Substitutions in a minibinder against a GNAT family acetyltransferase

The target is a GNAT family acetyltransferase from Rhodospirillales.

Target sequence: MKIIGFRAEHLENLTLQPAQSDMARYMSQSYGTALAQSGNAFTAIKGGRVLGCAGVELIWANRGIAWSLLGKMTGPEMLGIHRRVSEFLNKQSLRRIEMTVDAAHTAGHRWARMLGFQLEGRLQAYTPEGRDCDLYARIKR

Starting binder sequence: NEVFEEDGYRYIKAVDKENNKTVYLAVREDDDGEEVEEFFSYDEETGDFDYLDEESAEEARELLREQ

Computed backbone of the complex, before any changes:
């Protein structure tokens, strides 16, 4: 598994896990370009296959929003992803990192907690399709 | 049980039929030369990833010692 700087073209080679499949409608070149402009994101690649992308968008001083887009992968690949995301989050010098998880995405809630995020509340009618999400935050005091 | 190497780790993969899940032991050496073991489960269909608690890890260790 190789870690490289995120580029918008990496989204073209990513087939999302079922829980994120709705995002495919919004994974345009302009969406990828906006994510890449932060310069605070990476892509995991193995054998020419994009496994996933992740990053943190700075919103204002000491507040960022974490995002990830994951493809289908094996257990060993997911362990590698988890370690790299954990290292990346630990290196952020932000007091607060937020993320959202679709309310129905059980695996996503578990992974958020494993990464050190804690539930803060329900975001009603959050997605463009009107689905609820949960807000998580990772606080460094 | 399936034994393989990937990305500097040695893996043992097994099905824990009592709990109906796939478990892994991943083994590597740290910078001090000490063996590091990580026990986890992963569901490729759902993407569900979890570290095993101490009790489940010990059960998995027993299951995997027959390698």
């Amino acid at each position: 598994m190789k870690i490289i700087g995120f580029r918008a073209e990496h989204l073209e080679n990513l087939t999302l896990q079922p829980a994120q499949s709705d995002m495919a409608r919004y994974m345009s070149q302009s969406y990828g370009t906006a994510l890449a402009q932060s310069g605070n994101a990476f892509t995991a690649i193995k054998g020419g296959r994009v496994l996933g992308c992740a990053g943190v968008e700075l919103i204002w001083a000491n507040r960022g929003i974490a995002w990830s887009l994951l493809g289908k992968m094996t257990g060993p690949e997911m362990l590698g992803i988890h370690r790299r995301v954990s290292e990346f989050l630990n290196k952020q010098s932000l007091r607060r990192i937020e993320m959202t998880v679709d309310a129905a995405h059980t695996a996503g809630h578990r992974w958020a907690r494993m990464l050190g995020f804690q539930l803060e509340g329900r975001l009603q009618a959050y997605t463009p399709e009107g689905r609820d999400c949960d807000l998580y935050a990772r606080i460094k005091r | 049980n399936e034994v393989f190497e990937e990305d500097g780790y040695r893996y043992i993969k097994a099905v824990d039929k009592e709990n109906n899940k796939t478990v892994y032991l991943a083994v590597r050496e740290d910078d001090d030369g000490e063996e590091v073991e990580e026990f986890f489960s992963y569901d490729e269909e759902t993407g569900d990833f979890d570290y095993l608690d101490e009790e489940s890890a010990e059960e998995a260790r027993e299951l995997l010692r027959e390698q």

All structures and effects on binding described here are predicted by computation, and none has been measured.

Round 1. The binder substitutions E6V, F40L and D50E are predicted to be very damaging. In the starting design, Glu6 and Asp50 form salt bridges with the target's Lys46 and Arg110, respectively, and Phe40 lies against its helical residues Gly75 and Leu79. Valine gives up a charge pair and leucine a flat ring, but the variant cannot be placed reliably, so the cause is uncertain. The starting design remains the parent sequence.

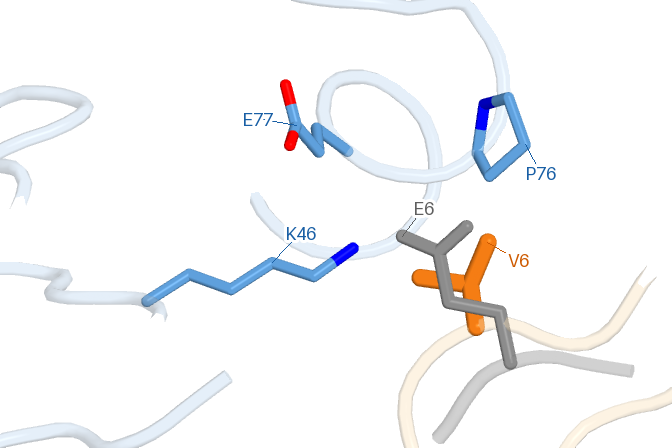
E6V near target Lys46, Pro76 and Glu77, with the variant overlaid on the earlier pose (old side chain gray, new orange, target blue). In every panel, a dashed line is a polar contact in that particular model; some don't hold up in repeat predictions, and the text doesn't count them.

Round 2. With E44W, D48Q and D50E, the design is expected to be a much weaker binder. Loop residue 44 moves from the target's Thr74 to its Pro18 and Lys72. On strand 5, Glu50 keeps the salt bridge to target Arg110, whereas neutral Gln48 only rests against that arginine and leaves Ala107. The lost charge pair may contribute.

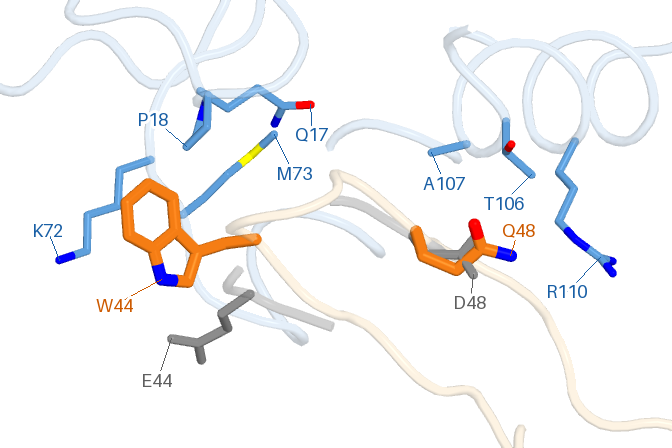
E44W and D48Q, with target Pro18, Lys72, Ala107 and Arg110.

Round 3. Y9Q, E44R and D48S give a poorer predicted binder. Gln9 preserves the hydrogen bond to target Arg83 without the tyrosine's packing, and Ser48 only grazes the target's Ala107 and Arg110. Arg44 finds a hydrogen bond to the backbone of target Met73, apparently too little to compensate.

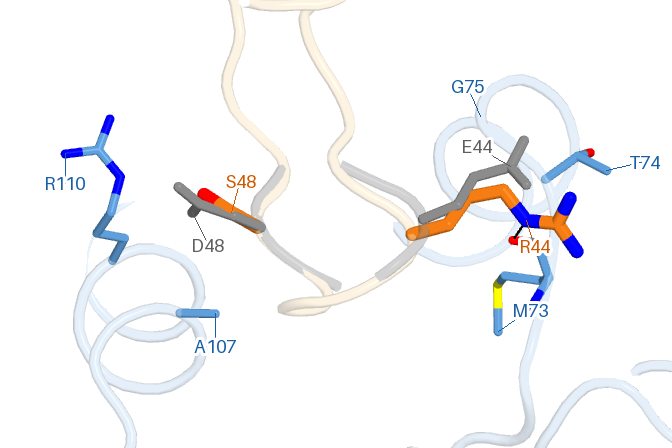
E44R and D48S, with target Met73, Thr74, Ala107 and Arg110.

Round 4. Predicted affinity decreases with Y11F, E44F and T46I. Phe11 keeps target Pro76 and adds Leu79, Phe44 exchanges target Thr74 for Met73, and Ile46 stays at the fringe of the interface. These contacts do not explain the decline, though two hydrophobic side chains on a loop may be poorly buried.

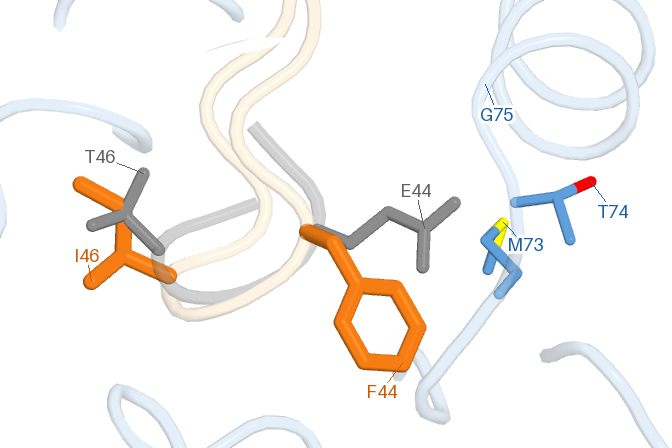
E44F and T46I, with target Met73, Thr74 and Gly75.

Round 5. F4I, R28E and F49H make the design far less likely to bind, by the model. In the parent sequence, Phe4 covers target Pro76, and Phe49 sits among the target's Met78, Leu79, His82 and Met114, a largely nonpolar patch that probably suits histidine poorly. R28E should relieve repulsion from target Arg83, but no dependable arrangement of the complex emerges to check either idea.

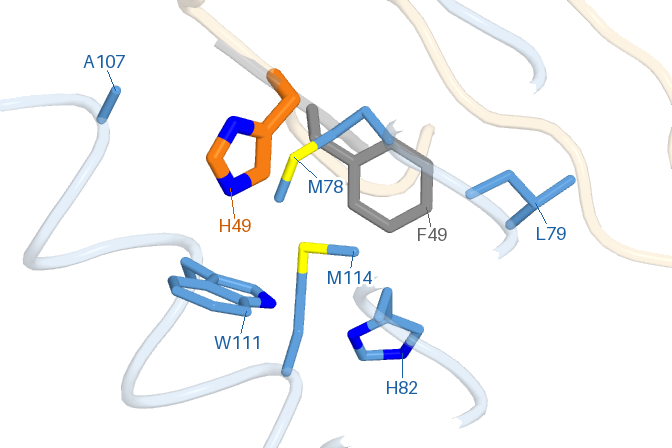
F49H, with target Met78, Leu79, His82 and Met114.

Round 6. E38T, Y42F and G47Q are predicted to be advantageous, and this variant becomes the parent sequence. Where Gly47 offered almost nothing, glutamine reaches from strand 5 to the target's Gln17, Lys72 and Met73 and hydrogen bonds to the Met73 backbone. Phe42 loses the hydroxyl that bonded to that same residue but keeps its packing on target Met73, Thr74, Gly75 and Met78. Thr38 gives up a salt bridge to target Arg83. Plausibly glutamine takes over the tyrosine's polar role while covering more surface, though the three effects are not separated.

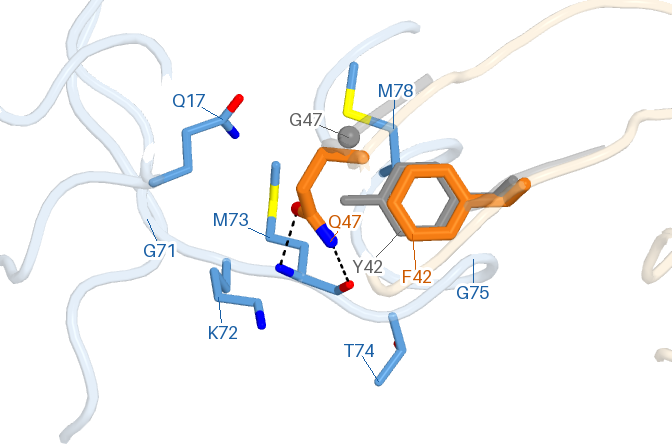
Y42F and G47Q, with target Gln17, Lys72, Met73 and Met78.

Round 7. F4Y, Y11R and R28I cause a large decrease in predicted affinity. None of the new side chains holds a lasting contact, so positions 4 and 11 no longer cover target Pro76, and the binder's Glu6 and Asp7 lose their polar links to target Lys46 and Met1. A charged arginine facing a nonpolar surface may help dislodge this side of the sheet.

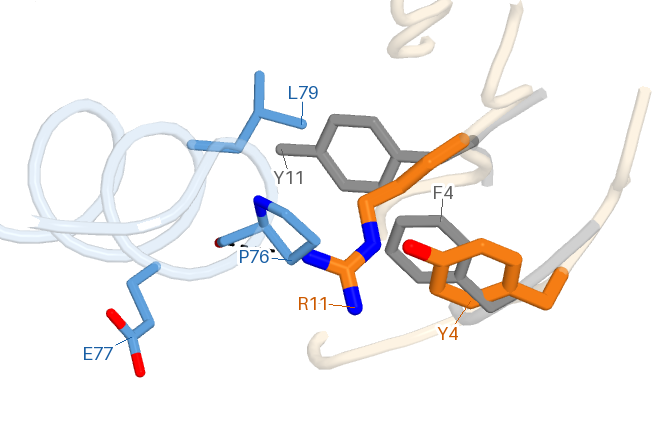
Y11R and F4Y near target Pro76, Glu77 and Leu79, with the old binder overlaid on the new pose.

Round 8. E6V, Y11F and D50E are predicted to be tolerated, with no clear change, and the parent sequence is kept. Phe11 still covers target Pro76 and Leu79, and Glu50 still pairs with target Arg110. Val6 loses both the attraction to the target's Lys46 and the repulsion from its Glu77, which may roughly cancel. E6V and D50E also appear in round 1, so suspicion there shifts to F40L, although the background differs.

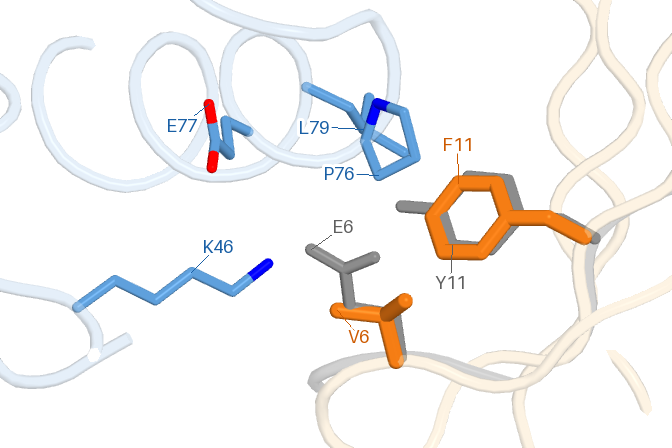
Y11F and E6V, with target Lys46, Pro76, Glu77 and Leu79.

Round 9. The variant carrying F4V, F40W and E44S is a far poorer predicted binder. It has no trustworthy placement, leaving only the old contacts to reason from. Valine may be too short to reach target Pro76, tryptophan may be too bulky against target Gly75 and Leu79, and serine may lose the loop's contact with target Thr74.

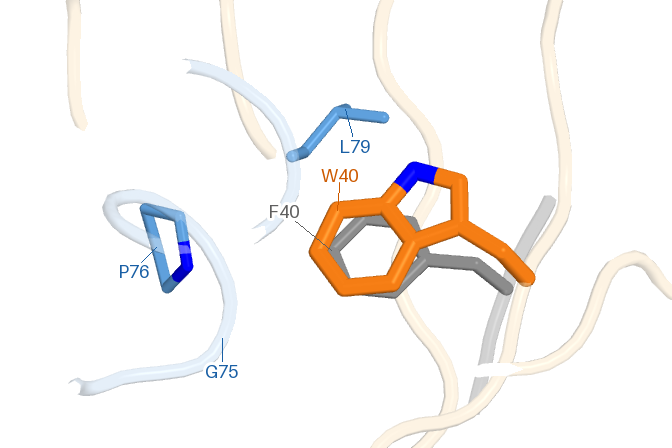
F40W, with target Gly75, Pro76 and Leu79.

Round 10. F4H, Y11L and F40Y are expected to make a weaker binder. Tyr40 retains the ring's packing and adds a hydrogen bond to the backbone of target Gly75. His4 and Leu11 both touch target Pro76, but Leu11 no longer reaches Leu79, and the binder's Asp7 leaves target Met1. Thinner nonpolar cover of the helix may outweigh the added bond.

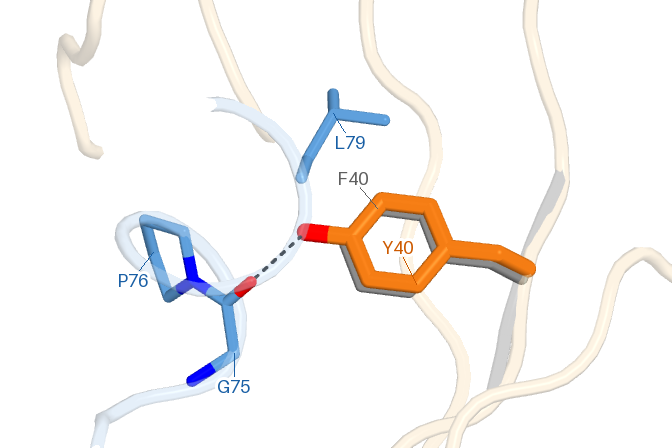
F40Y, with target Gly75, Pro76 and Leu79.

Round 11. Predicted affinity decreases sharply with F4M, Y9H and F40L. Met4 still meets target Pro76, and His9 keeps the hydrogen bond to target Arg83 while losing Leu79. Leu40 holds target Leu79 but lets go of Gly75. Glycine leaves the helix backbone exposed, and a flat ring probably fits there better than a branched side chain.

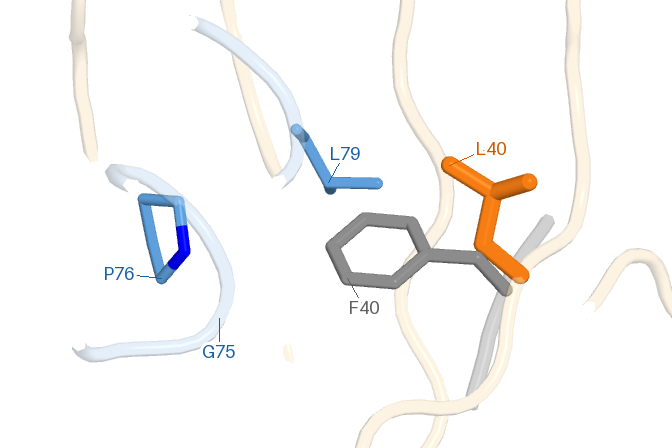
F40L, with target Gly75, Pro76 and Leu79.

Round 12. D48W, F49Q and Y51F, all on strand 5, are predicted to be severely damaging. Phe49 touches the target's Met78, Leu79, His82, Trp111 and Met114, of which glutamine retains only Met78. Trp48 lies along target His105, Thr106 and Ala107 but cannot form the salt bridge to Arg110. Phe51 trades a hydrogen bond to target His82 for more packing, which seemingly cannot make up for these losses.

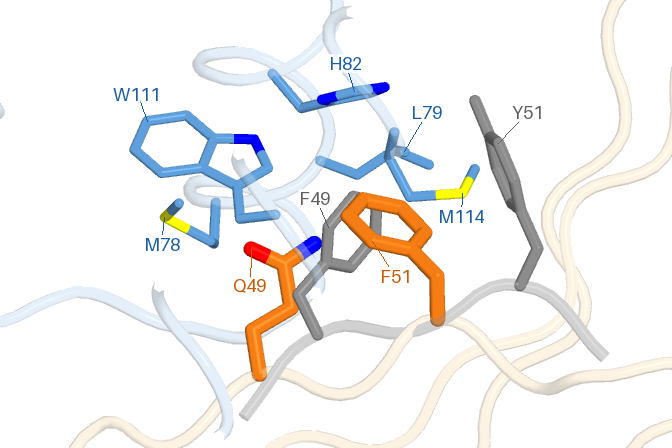
F49Q and Y51F, with target Met78, Leu79, His82, Trp111 and Met114.

Round 13. By the model, Y24R, E44L and D48N leave the design much less likely to bind. Tyr24, on strand 3, spans target Gly75 and Pro76, whereas arginine keeps only Gly75. Leu44 merely brushes the target loop around Thr74. Asn48 gains a hydrogen bond to the backbone of target Ala107 but loses the charge pair with Arg110. Any of these losses could matter.

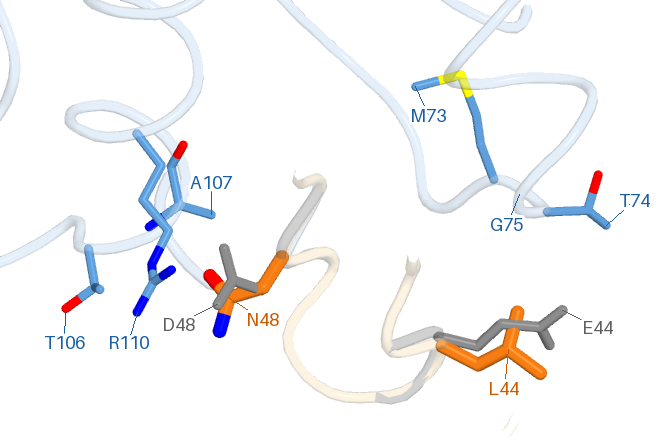
D48N and E44L, with target Met73, Thr74, Ala107 and Arg110.

Round 14. Y9W, Y24D and F49L yield a much poorer predicted binder. Asp24 makes no persistent contact, and Trp9 leans on target Arg83 without the former hydrogen bond. Leu49 keeps target Met78, His82 and Met114 but misses Leu79 and Trp111. The likely cost is a looser fit along the target helix at several points at once.

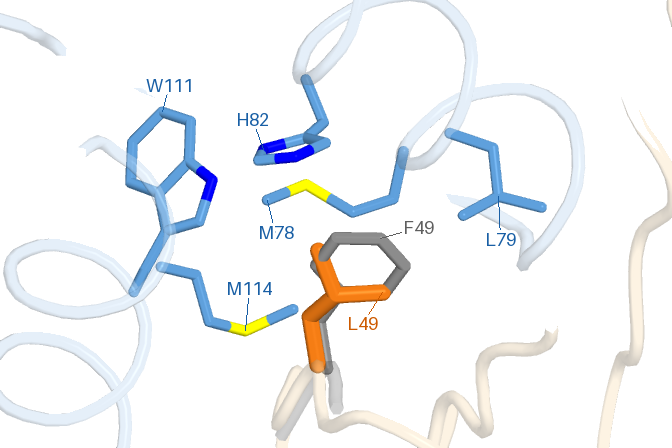
F49L, with target Met78, Leu79, His82, Trp111 and Met114.

Round 15. With N1D, F42Y and Q47G, predicted affinity decreases. Binder residue 1 has no stable contact in either form, and the other two substitutions restore starting residues. Tyr42 regains its hydrogen bond to the backbone of target Met73, but Gly47 surrenders the packing on target Gln17, Lys72 and Met73. Since Thr38 is still present, this points to the Phe42 and Gln47 pair as a source of the gain in round 6, without distinguishing between them.

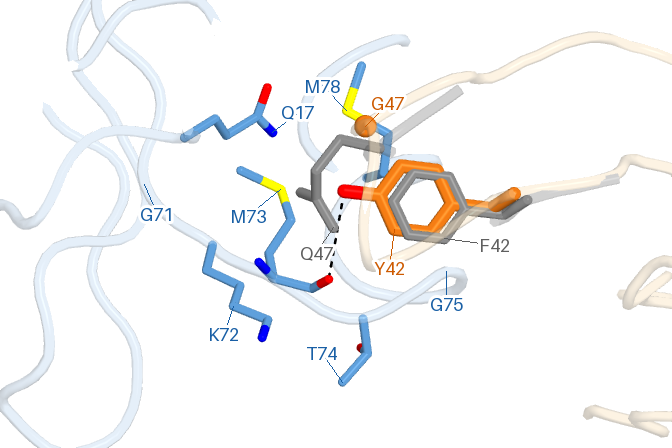
F42Y and Q47G, with target Gln17, Lys72, Met73 and Met78.

Round 16. Combining Y11F, F40L and D48E is expected to give a far weaker binder. Phe11 keeps its contacts, as in round 8, which directs attention to the other two. Leu40 again loses target Gly75. Glu48 touches target Ala107 but no longer pairs with Arg110 despite its charge, suggesting that side-chain length matters here too.

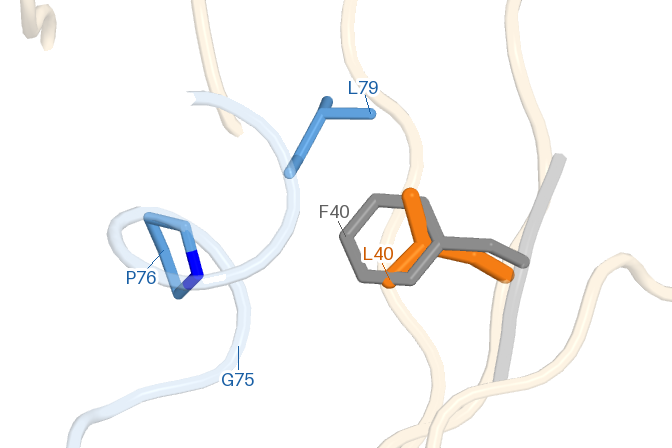
F40L beside target Gly75, Pro76 and Leu79.

Round 17. E6P, Y11M and F49L are predicted to be highly damaging. Met11 preserves the packing on target Pro76 and Leu79. The binder's Pro6 loses the salt bridge to target Lys46 and, lacking a backbone amide hydrogen, may distort strand 1. Leu49 again falls short of target Leu79 and Trp111, and the unchanged Phe40 slips off target Gly75.

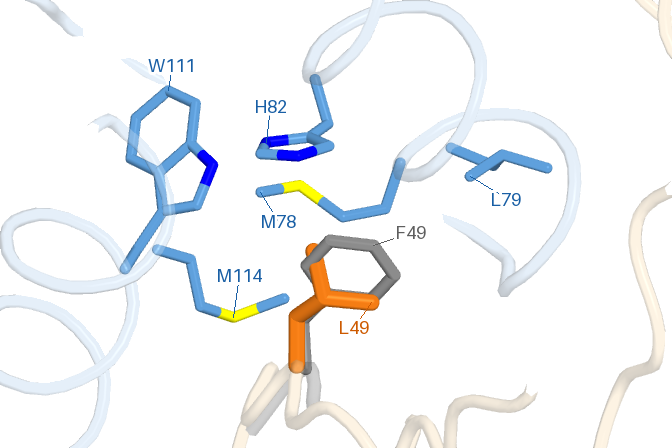
F49L among target Met78, Leu79, His82, Trp111 and Met114.

Round 18. E6F, Y11F and A26Q produce a better predicted binder, which becomes the parent sequence. Phe6 lies across the target's Lys46, Pro76 and Glu77, replacing mixed electrostatics with packing that valine did not supply. On strand 3, Gln26 reaches target Leu79, which alanine scarcely met, and hydrogen bonds to Arg83. The binder's Thr38 also bonds to that arginine, while Tyr9 withdraws. Phe11 keeps the same contacts, so positions 6 and 26 are the likelier contributors, though neither is tested alone.

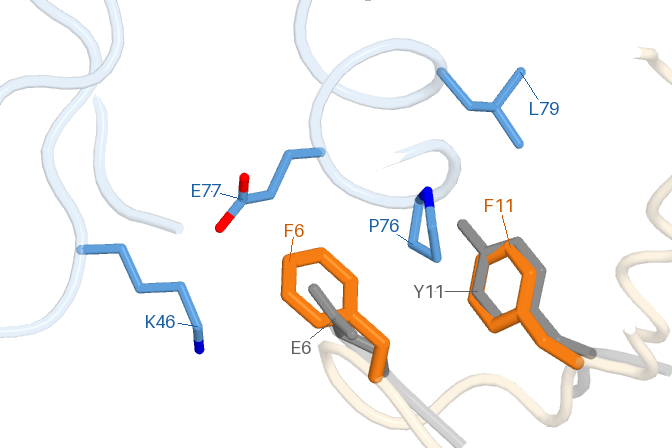
E6F and Y11F, with target Lys46, Pro76, Glu77 and Leu79.

Round 19. K13E, E44D and F49L make binding less likely, by the model. Position 13 has no lasting contact and position 44 only glancing ones, before or after. Leu49 loses target Leu79, as does the binder's Phe11, and Tyr51 comes away from target His82. Once more, leucine seems an incomplete replacement for the ring.

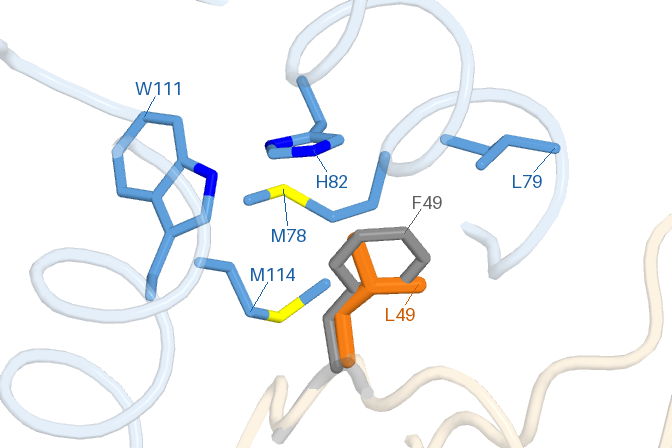
F49L, shown with target Met78, Leu79, His82, Trp111 and Met114.

The best design is that of round 18, a far better predicted binder than the start, with a confidently modelled interface. It carries E6F, Y11F, A26Q, E38T, Y42F and G47Q.

Final binder sequence: NEVFEFDGYRFIKAVDKENNKTVYLQVREDDDGEEVETFFSFDEETQDFDYLDEESAEEARELLREQ

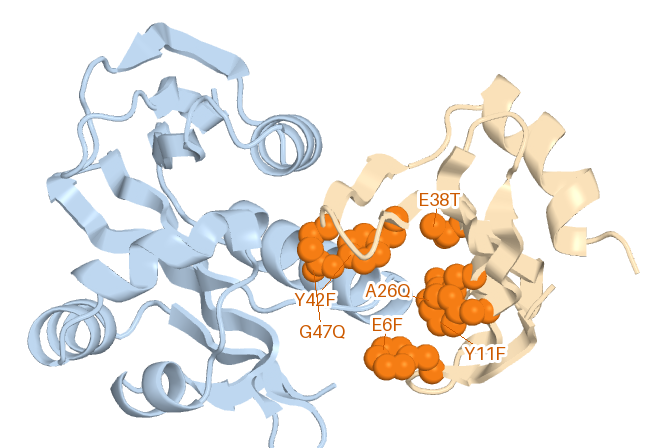
The whole final complex, with the target pale blue, the binder pale orange and side chains that differ from the start as orange spheres.

The predictions favor a sheet that lays aromatic side chains over the target helix from Gly75 to Arg83, although the substitutions come in groups and each preference is an inference. The binder's Phe4, Phe6, Phe11 and Tyr24 surround target Pro76, with tyrosine also acceptable at 11. Phe40 and Phe42 cover target Gly75, while Phe49, flanked by Tyr51, occupies the patch formed by target Met78, Leu79, His82 and Met114.

Around this core, the predictions favor polar side chains with the right reach: glutamine at 47 for the backbone of target Met73, Gln26 and Thr38 for target Arg83, and aspartate at 48 with either acid at 50 for target Arg110. They disfavor replacing phenylalanine at 40 or 49, even with leucine, and putting charges at 11 or 24. Every variant that alters Phe4, Glu44 or Asp48 is also a poorer predicted binder, though the slight contacts of Glu44 suggest that its companion substitutions may be responsible.